# Questions at the interface: a nanobody and a MerR family regulator

The target is a MerR family DNA-binding transcriptional regulator from unclassified Bacillota: MRLHGPDEPVYTIGVAARLLGVNPQTLRQIEREGLLEPARTEANMRLYSQNDLMLLQRICFLVREEGVNLAGVKMILQIESKHGNTTIRYREVTQRVSRGARPDEGNGNS

The starting binder is a nanobody: QVQLQESGGGLVQPGGSLRLSCAASGFNDRYTTLSWVRQAPGEGREWVSFIFVPTDPPYYADSVKGRFTIARDNVKNTLYLLMDSLKSDDTAVYYCAKQDIMPGGGRITYWGQGTQVTVSS

Backbone model:
């Protein structure tokens, strides 16, 4: 009847995983890495909000499309948050970490 | 530092229309939800509509679906609520809200001052 607020926790882990096209264990791993902590019911069941799903969608994209491990995802999200709507290309970050050099070549969107 | 400023409220007859505006800096931020929330006298807050920046179709409360339209102008950094076919039940203070979704689970919510909408004959 009423619209749930975008931060209202309403999706169970099974529903959230299905909407994102991932295994529920992936969502548990994301929580363990400190990338997103869902709300809990009195019975300690995880509940996700619409805002949680939107962040999880970006996290899952970075893992699948860019091949970034979850620790790298954390770094990318922190950079993106600090720079507003800036999108970080994983290729440039990986090259810098691998070589220890500053990225002065190639930038832009994925 | 984000400041939200609503305008466009007023007195209107049933069946009338209004356009609410919410101006803010920082509307281009990624991982952001922009919302309209209303509060009638003696009632709790009711989420009317929201969109997630930069994508996704809007969400609407059933009570306003088909009558209200949420829209964003990225050039002007302005969020709109276009209200048609207004009813007395729509009388409320309407608030704009911006929610920044931080990596690691942090949330920051900014609220405007509100604008009064009154629908009476």
């Amino acid at each position: 009847m009423r619209l749930h607020g975008p931060d209202e926790p309403v999706y169970t882990i099974g529903v959230a995983a299905r909407l994102l096209g991932v295994n529920p264990q992936t969502l548990r791993q994301i929580e363990r890495e400190g990338l997103l902590e869902p709300a809990r019911t009195e019975a300690n069941m995880r509940l996700y909000s619409q805002n949680d799903l939107m962040l999880l969608q970006r996290i899952c994209f970075l893992v699948r499309e860019e091949g970034v491990n979850l620790a790298g995802v954390k770094m990318i999200l922190q950079i993106e948050s600090k720079h507003g709507n800036t999108t970080i290309r994983y290729r440039e970050v990986t090259q810098r970490v691998s070589r220890g050099a500053r990225p002065d070549e190639g930038n832009g969107n994925s | 530092q984000v400041q939200l400023q609503e305008s466009g409220g007023g007195l209107v007859q049933p069946g009338g229309s209004l356009r609410l505006s919410c101006a803010a800096s920082g509307f281009n931020d990624r991982y952001t939800t922009l919302s309209w929330v209303r509060q009638a006298p003696g009632e709790g807050r009711e989420w009317v509509s929201f969109i997630f920046v930069p994508t996704d179709p809007p969400y609407y409360a059933d009570s306003v679906k088909g009558r209200f339209t949420i829209a964003r102008d990225n050039v002007k950094n302005t969020l709109y609520l276009l209200m048609d076919s207004l009813k007395s039940d729509d009388t409320a203070v309407y608030y704009c809200a911006k929610q920044d979704i931080m990596p690691g689970g942090g949330r920051i919510t900014y609220w405007g001052q509100g604008t009064q909408v009154t629908v009476s004959s």

The site includes the target's N-terminal loop (Leu3 to Asp7), a loop around Leu35, and helical stretches from Gln50 to Arg58 and Lys74 to Glu80. Numbering is sequential along each chain, with no antibody scheme. All structures and binding changes are computational predictions, unconfirmed by measurement.

Every edit is to the binder, and each variant is built on and compared with the running best, initially the starting design.

## 1. Phe50→Val/Gly104→Ser

If the binder carried Phe50→Val/Gly104→Ser, would its predicted binding get stronger?

Prediction: No, it would weaken greatly.

Binder Phe50 rests against target Leu3, Pro6 and Gln50, while Gly104 in CDR3 shares a backbone hydrogen bond with target Leu35. The variant cannot be placed reliably, so its contacts are unknown. Valine may leave a gap, and serine may restrict a backbone that needs glycine's freedom.

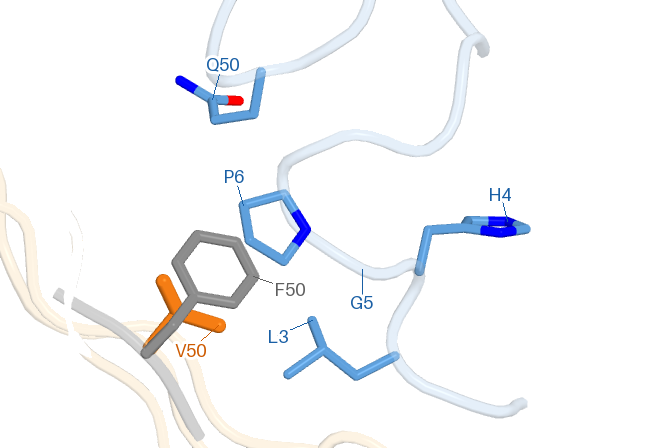
Phe50→Val on the earlier pose, with the old side chain gray, the new one orange, and target residues, including Leu3, Pro6 and Gln50, blue. Each close-up shows one of several predicted models, with close polar atoms joined by dashes; some don't hold up in repeat predictions, and the text doesn't count them.

## 2. Ser35→Arg/Gly104→Glu

Up, down or flat: how does Ser35→Arg/Gly104→Glu affect modelled binding?

Prediction: Down, by a wide margin.

Binder Ser35 only grazes target Pro6, and arginine may be too large for that space. Glutamate could disturb the backbone bond to target Leu35. No dependable arrangement emerges to distinguish these possibilities.

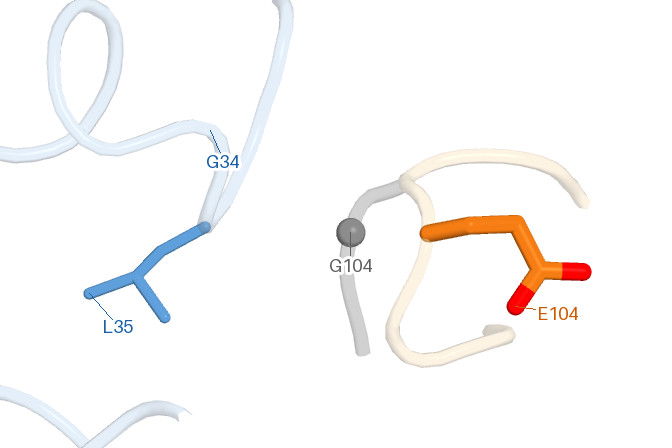
Gly104→Glu on the earlier pose, beside target Gly34 and Leu35.

## 3. Phe50→Met/Gln99→His/Gly104→Gln/Arg107→Lys

Relative to the running best, is Phe50→Met/Gln99→His/Gly104→Gln/Arg107→Lys expected to be a tighter or looser binder?

Prediction: Much looser.

Binder Gln99 hydrogen-bonds to target Asp7, and binder Arg107 forms salt bridges with target Asp7 and Asp52. Lysine keeps the charge but lacks arginine's broad hydrogen-bonding head. However, the binder also gives up Phe50 and Gly104, and its placement is too uncertain to assign blame.

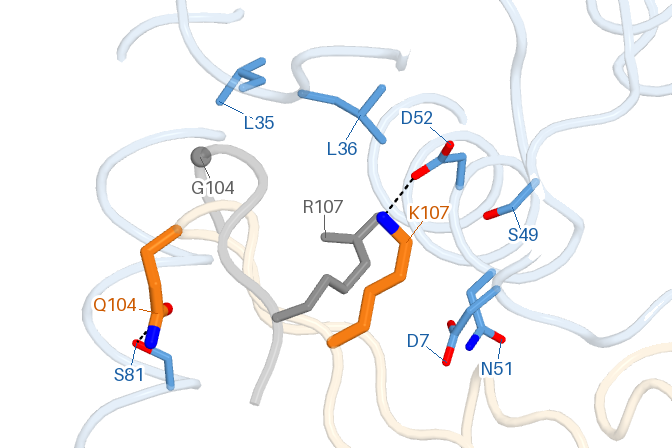
Arg107→Lys and Gly104→Gln with target Asp7, Leu35 and Asp52.

## 4. Asn28→Thr/Asp29→Leu/Thr33→Val/Phe52→Asn

In the model, does Asn28→Thr/Asp29→Leu/Thr33→Val/Phe52→Asn tighten or loosen the complex?

Prediction: It loosens the complex severely.

Binder Asn28 and Asp29 have no lasting contacts, while Phe52 leans on target Met54. Binder Thr33 meets target Pro6 and hydrogen-bonds to Asn51. Valine has threonine's shape without its hydroxyl, a plausible cost, although the variant offers no trustworthy geometry to check.

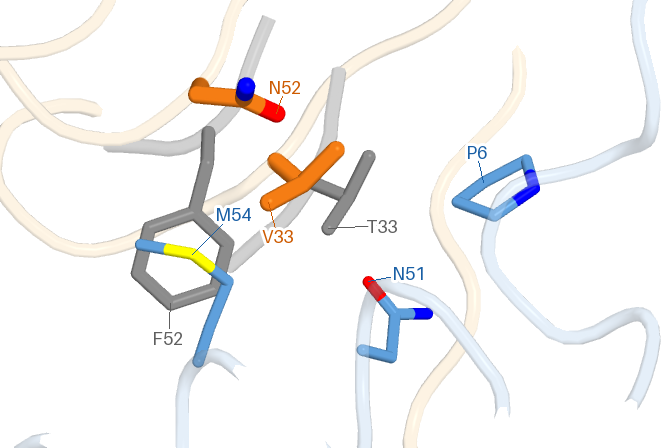
Phe52→Asn and Thr33→Val on the earlier pose, near target Pro6, Asn51 and Met54.

## 5. Arg30→Phe/Ser35→Arg/Phe50→Trp/Tyr59→Phe

Would Arg30→Phe/Ser35→Arg/Phe50→Trp/Tyr59→Phe strengthen predicted binding?

Prediction: No, it would weaken sharply.

Replacing binder Arg30 removes a positive charge near target Arg58, yet the variant finds no convincing fit. Tryptophan and the new arginine may crowd target Pro6, and phenylalanine lacks the hydroxyl with which binder Tyr59 can bond to target Gln50.

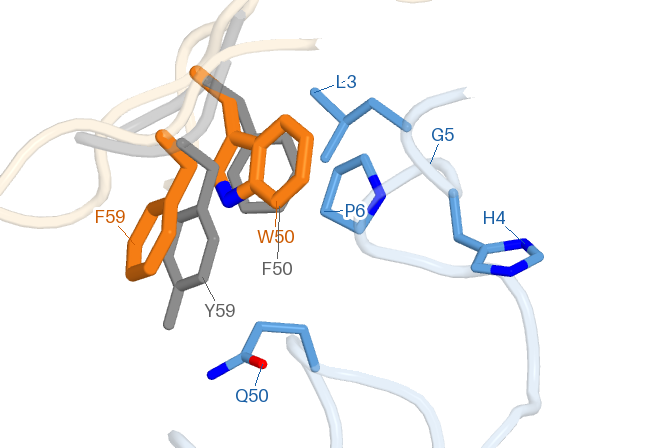
Phe50→Trp and Tyr59→Phe on the earlier pose, with target Leu3, Pro6 and Gln50.

## 6. Thr33→Val/Ser35→Asp

Does Thr33→Val/Ser35→Asp send computed binding up, send it down, or leave it flat?

Prediction: Far down.

Both original residues lie by target Pro6, and the variant's position is unresolved. Valine cannot supply a side-chain hydrogen bond to target Asn51, while aspartate may bury a charge beside a nonpolar ring. Either could be costly.

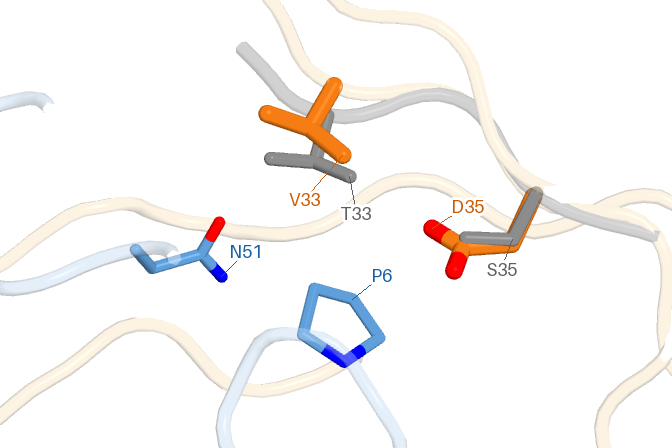
Thr33→Val and Ser35→Asp on the earlier pose, beside target Pro6 and Asn51.

## 7. Tyr31→His/Ile101→Arg/Gly104→Gln/Arg107→Asn

Is Tyr31→His/Ile101→Arg/Gly104→Gln/Arg107→Asn modelled as tighter or looser than the running best?

Prediction: Far looser.

Binder Tyr31 lies against target Leu55, Arg58 and Leu77, hydrogen-bonding to Arg58 and Glu80. Binder Ile101 covers target Asn51 and Leu55. The edits bring polarity and charge to this largely hydrophobic patch and remove the arginine that pairs with the target's aspartates. Together, that may explain why no credible complex appears.

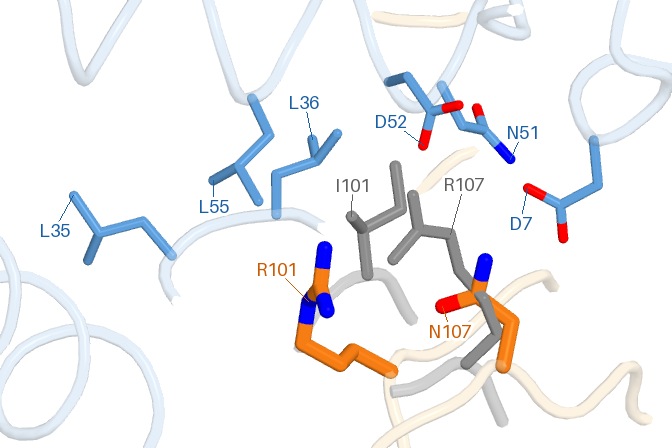
Arg107→Asn and Ile101→Arg on the earlier pose, with target Asp7, Asp52 and Leu55.

## 8. Arg30→Ile/Thr33→Gln

Does Arg30→Ile/Thr33→Gln tighten or loosen the modelled complex?

Prediction: It loosens it greatly, so the starting design remains the running best.

Isoleucine removes the like charge near target Arg58, but the binder again has no clear placement. Glutamine can hydrogen-bond, yet may be too long for threonine's niche by target Pro6 and Asn51.

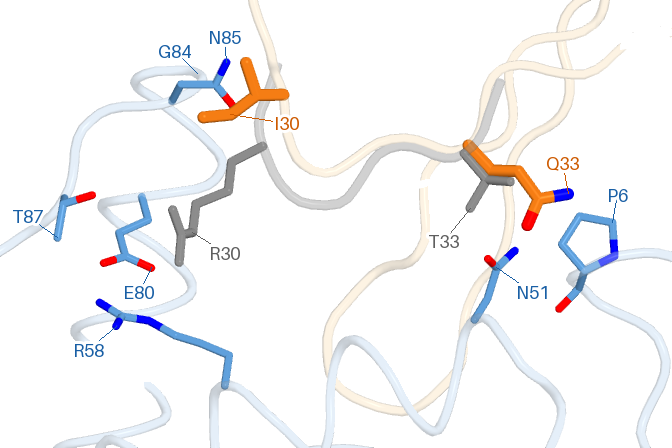
Arg30→Ile and Thr33→Gln on the earlier pose, near target Pro6, Asn51, Arg58 and Glu80.

## 9. Phe52→Gln/Met102→Arg

If the binder carried Phe52→Gln/Met102→Arg, would its computed binding get stronger?

Prediction: Yes, it would, and both edits enter the running best.

In CDR2, Gln52 keeps phenylalanine's contact with target Met54 and adds hydrogen bonds to target Gln50, including its backbone, and Asn51. Binder residue 102 merely trades a light touch on target Leu55 for one on Ser81. Elsewhere, binder Asp29 gains contact with target Gly84, while binder Tyr31 loses its hydrogen bond to target Arg58. Glutamine's match to this partly polar helix is the likelier explanation, though the edits are not separated.

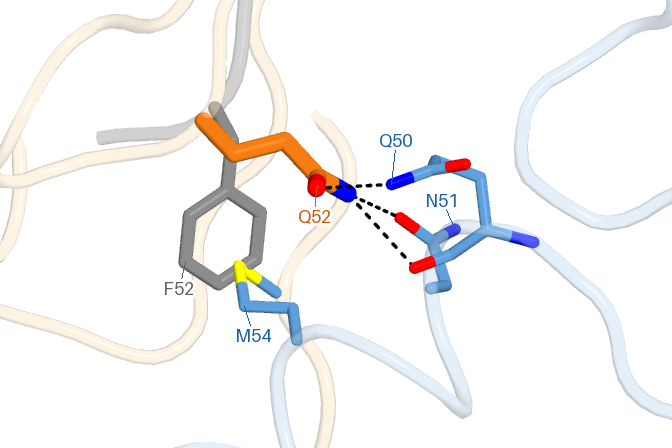
Phe52→Gln with target Gln50, Asn51 and Met54.

## 10. Arg30→Ser/Phe50→Leu

Up, down or flat: where does Arg30→Ser/Phe50→Leu take predicted binding?

Prediction: Steeply down.

Despite its like-charged neighbour, binder Arg30 contacts target Glu80 in the running best, so shortening it may carry a price. Leucine is hydrophobic but cannot present a flat ring to target Leu3, Pro6 and Gln50. Both ideas remain inferences, since the variant does not settle reliably.

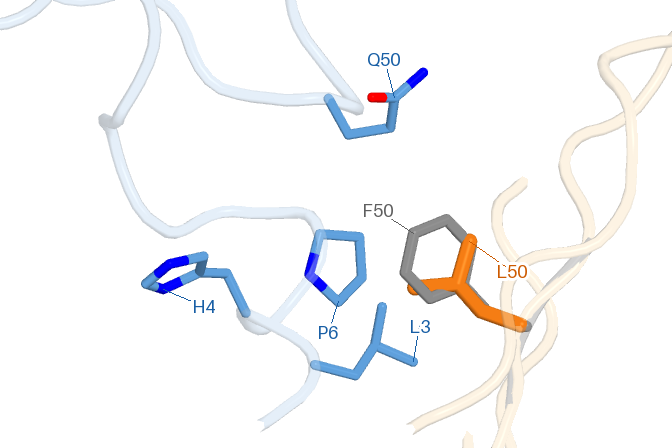
Phe50→Leu on the earlier pose, beside target Leu3, Pro6 and Gln50.

## 11. Asn28→Tyr/Tyr59→Leu

Compared with the running best, should we expect Asn28→Tyr/Tyr59→Leu to be tighter or looser?

Prediction: Looser.

Binder residue 28 skims target Gly84 and Asn85 either way. Binder Leu59 still meets target Gln50 but loses tyrosine's hydrogen bond there and its contact with target Leu3, probably the main cost. The binder also shifts, and its Asp29 leaves target Gly84.

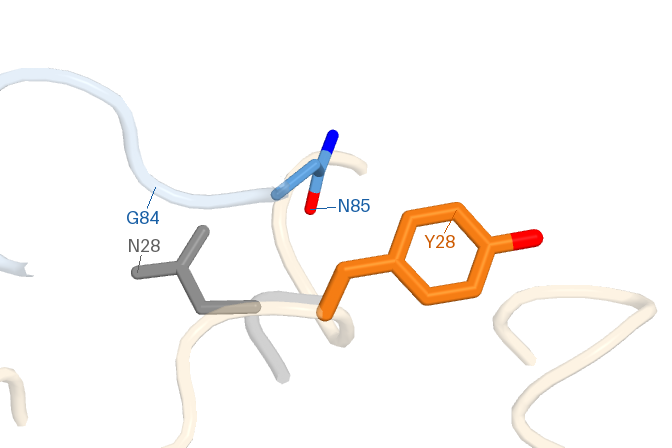
Asn28→Tyr near target Gly84 and Asn85.

## 12. Thr32→Ser/Gln52→Phe/Pro54→Leu/Arg102→Met

In the model, does Thr32→Ser/Gln52→Phe/Pro54→Leu/Arg102→Met tighten or loosen the complex?

Prediction: It loosens the complex.

Binder Phe52 covers target Gln50, Asn51 and Met54 without glutamine's hydrogen bonds. Binder residues 32 and 102 lose faint contacts, and Asp29 and Ile101 part from target Gly84 and Met54, respectively. Target Arg58 gains packing from binder Leu54 and a hydrogen bond from binder Tyr31, apparently too little to compensate.

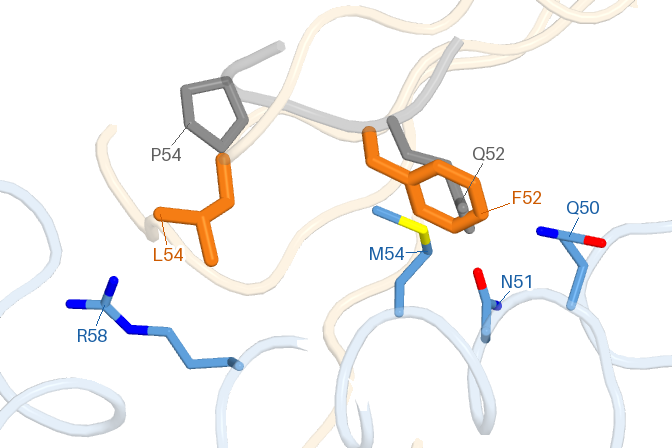
Gln52→Phe and Pro54→Leu with target Gln50, Asn51, Met54 and Arg58.

## 13. Phe27→Ser/Arg30→Trp/Ile101→His/Arg107→Lys

Would predicted binding get stronger with Phe27→Ser/Arg30→Trp/Ile101→His/Arg107→Lys?

Prediction: No, it would become much weaker.

Binder Ile101 fits against target Asn51, Met54 and Leu55, where histidine may be too polar. Lysine may bridge the target's aspartates less well, and tryptophan adds bulk near target Glu80. Binder Phe27 has no steady partner on the target but could support CDR1. With the variant's placement uncertain, the cause stays open.

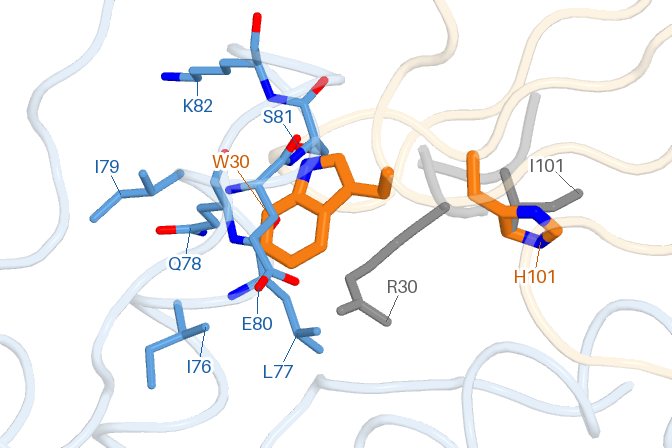
Arg30→Trp and Ile101→His on the earlier pose, with target Ile76 through Lys82.

## 14. Asn28→Gln/Val53→Phe/Pro103→His/Arg107→His

Up, down or flat: how does modelled binding respond to Asn28→Gln/Val53→Phe/Pro103→His/Arg107→His?

Prediction: Down.

Binder His107 touches target Asp7, but the salt bridges to Asp7 and Asp52 disappear. The binder shifts: Gln28 meets target Asn85, His103 contacts target Leu77 and Gln78 rather than Leu77 and Ser81, and Asp29 leaves target Gly84. Residue 53 still only brushes target Met54. The lost bridges plausibly outweigh a new one between binder Arg30 and target Glu80.

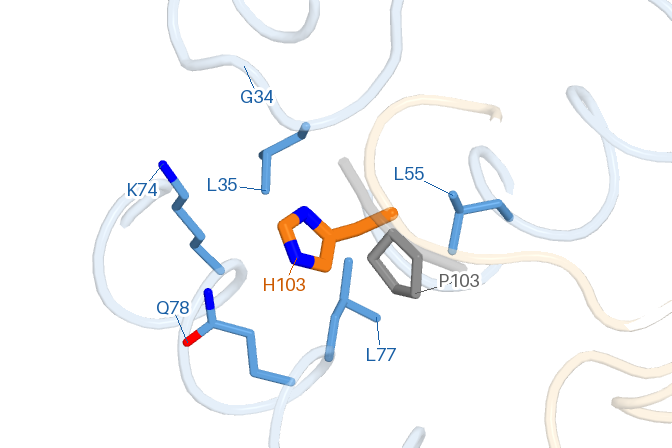
Pro103→His near target Leu35, Leu77 and Gln78, with the old binder laid onto the new pose.

## 15. Asn28→Thr/Asp100→Ser/Pro103→Ile/Ile108→Thr

Relative to the running best, is Asn28→Thr/Asp100→Ser/Pro103→Ile/Ile108→Thr computed to be tighter or looser?

Prediction: Tighter, and all four edits are carried forward.

Binder Pro103 contacts target Leu77 and Ser81, whereas Ile103 reaches Leu35, Leu77 and Gln78. A branched hydrophobic side chain between leucines is a plausible gain. The other new residues make no persistent target contact, though they could contribute through loop shape. Binder Gln99 also settles against target Pro6, while binder Ile101 loses target Asn51 and Met54, and binder Asp29 loses target Gly84.

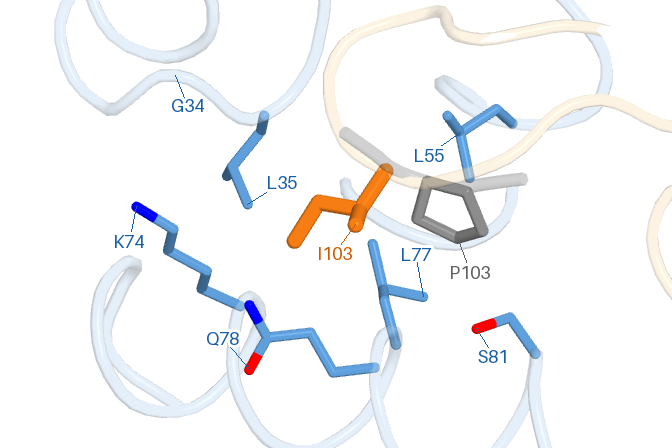
Pro103→Ile with target Leu35, Leu77, Gln78 and Ser81.

## 16. Thr32→Ser/Gln52→Phe

Does Thr32→Ser/Gln52→Phe tighten or loosen the computed complex?

Prediction: It loosens it greatly.

Binder Phe52 lies over target Gln50, Asn51 and Met54, but glutamine's hydrogen bonds vanish. Binder residue 32 loses only a glancing contact with target Met54, and binder Gln99 gains packing against target Asp7. The lost hydrogen bonds seem the likeliest cause, although Thr32→Ser accompanies both returns to phenylalanine and may contribute.

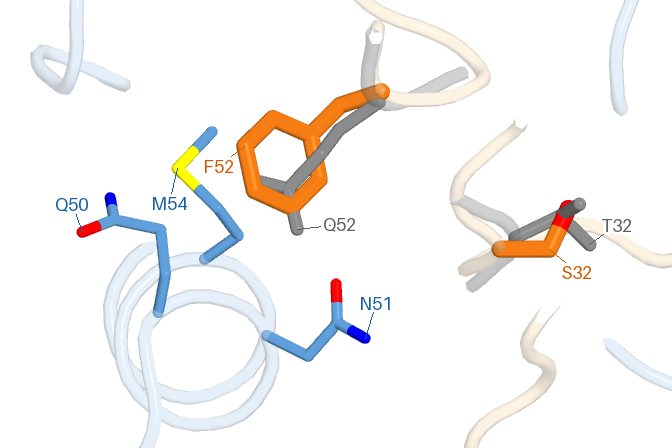
Gln52→Phe and Thr32→Ser near target Gln50, Asn51 and Met54, with the old binder laid onto the new pose.

## 17. Thr32→Asp/Thr33→Leu/Phe50→Met/Ile103→Ala

If the binder carried Thr32→Asp/Thr33→Leu/Phe50→Met/Ile103→Ala, would its modelled binding get stronger?

Prediction: No, it would weaken drastically.

No reliable complex emerges, so we reason from the old contacts. Leucine cannot replace threonine's hydrogen bond to target Asn51, methionine lacks a ring to set against target Pro6, and alanine probably falls short of target Leu35 and Leu77. Aspartate also brings charge near target Met54.

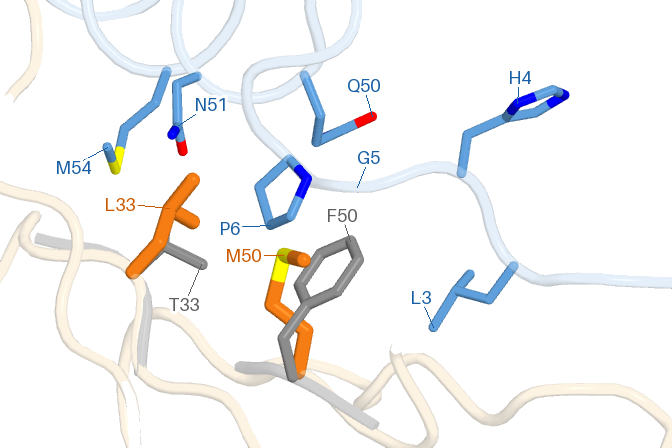
Phe50→Met and Thr33→Leu on the earlier pose, with target Leu3, Pro6, Gln50 and Asn51.

## What does this target want?

The best design overall is variant 15: QVQLQESGGGLVQPGGSLRLSCAASGFTDRYTTLSWVRQAPGEGREWVSFIQVPTDPPYYADSVKGRFTIARDNVKNTLYLLMDSLKSDDTAVYYCAKQSIRIGGGRTTYWGQGTQVTVSS

It carries Asn28→Thr/Phe52→Gln/Asp100→Ser/Met102→Arg/Pro103→Ile/Ile108→Thr and is predicted to bind far better than the start, with moderate confidence in the modelled interface.

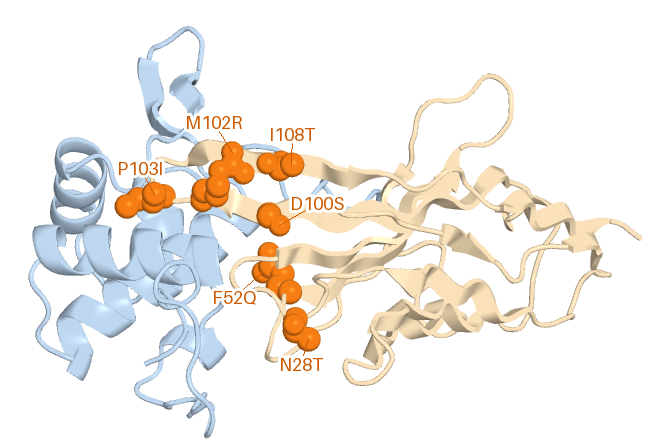
The final complex, with the target pale blue, the binder pale orange, and side chains that differ from the start as orange spheres.

The predictions favor aromatic cover for the target's N-terminal loop, supplied by binder Trp47, Phe50 and Tyr59. The target's Leu35, Leu55 and Leu77 suit the hydrophobic surfaces of binder Tyr31, Ile101 and Ile103.

Polar partners matter too: binder Thr33 for target Asn51, Gln52 for target Gln50 and Asn51, Gln99 for target Asp7, and positively charged Arg107 for target Asp7 and Asp52. Binder Gly104 and Asp62 hydrogen-bond to the target backbone at Leu35 and Met1, respectively.

On the binder, the predictions discourage replacing Thr33, Phe50, Tyr59, Gly104 or Arg107, putting charge at position 35, or restoring phenylalanine at 52. Even Arg30, despite its nearby like charge, is never replaced in an improved variant. Because the edits always come in groups, each preference is an inference, but together they favor adding hydrogen bonds and hydrophobic reach around a preserved aromatic core.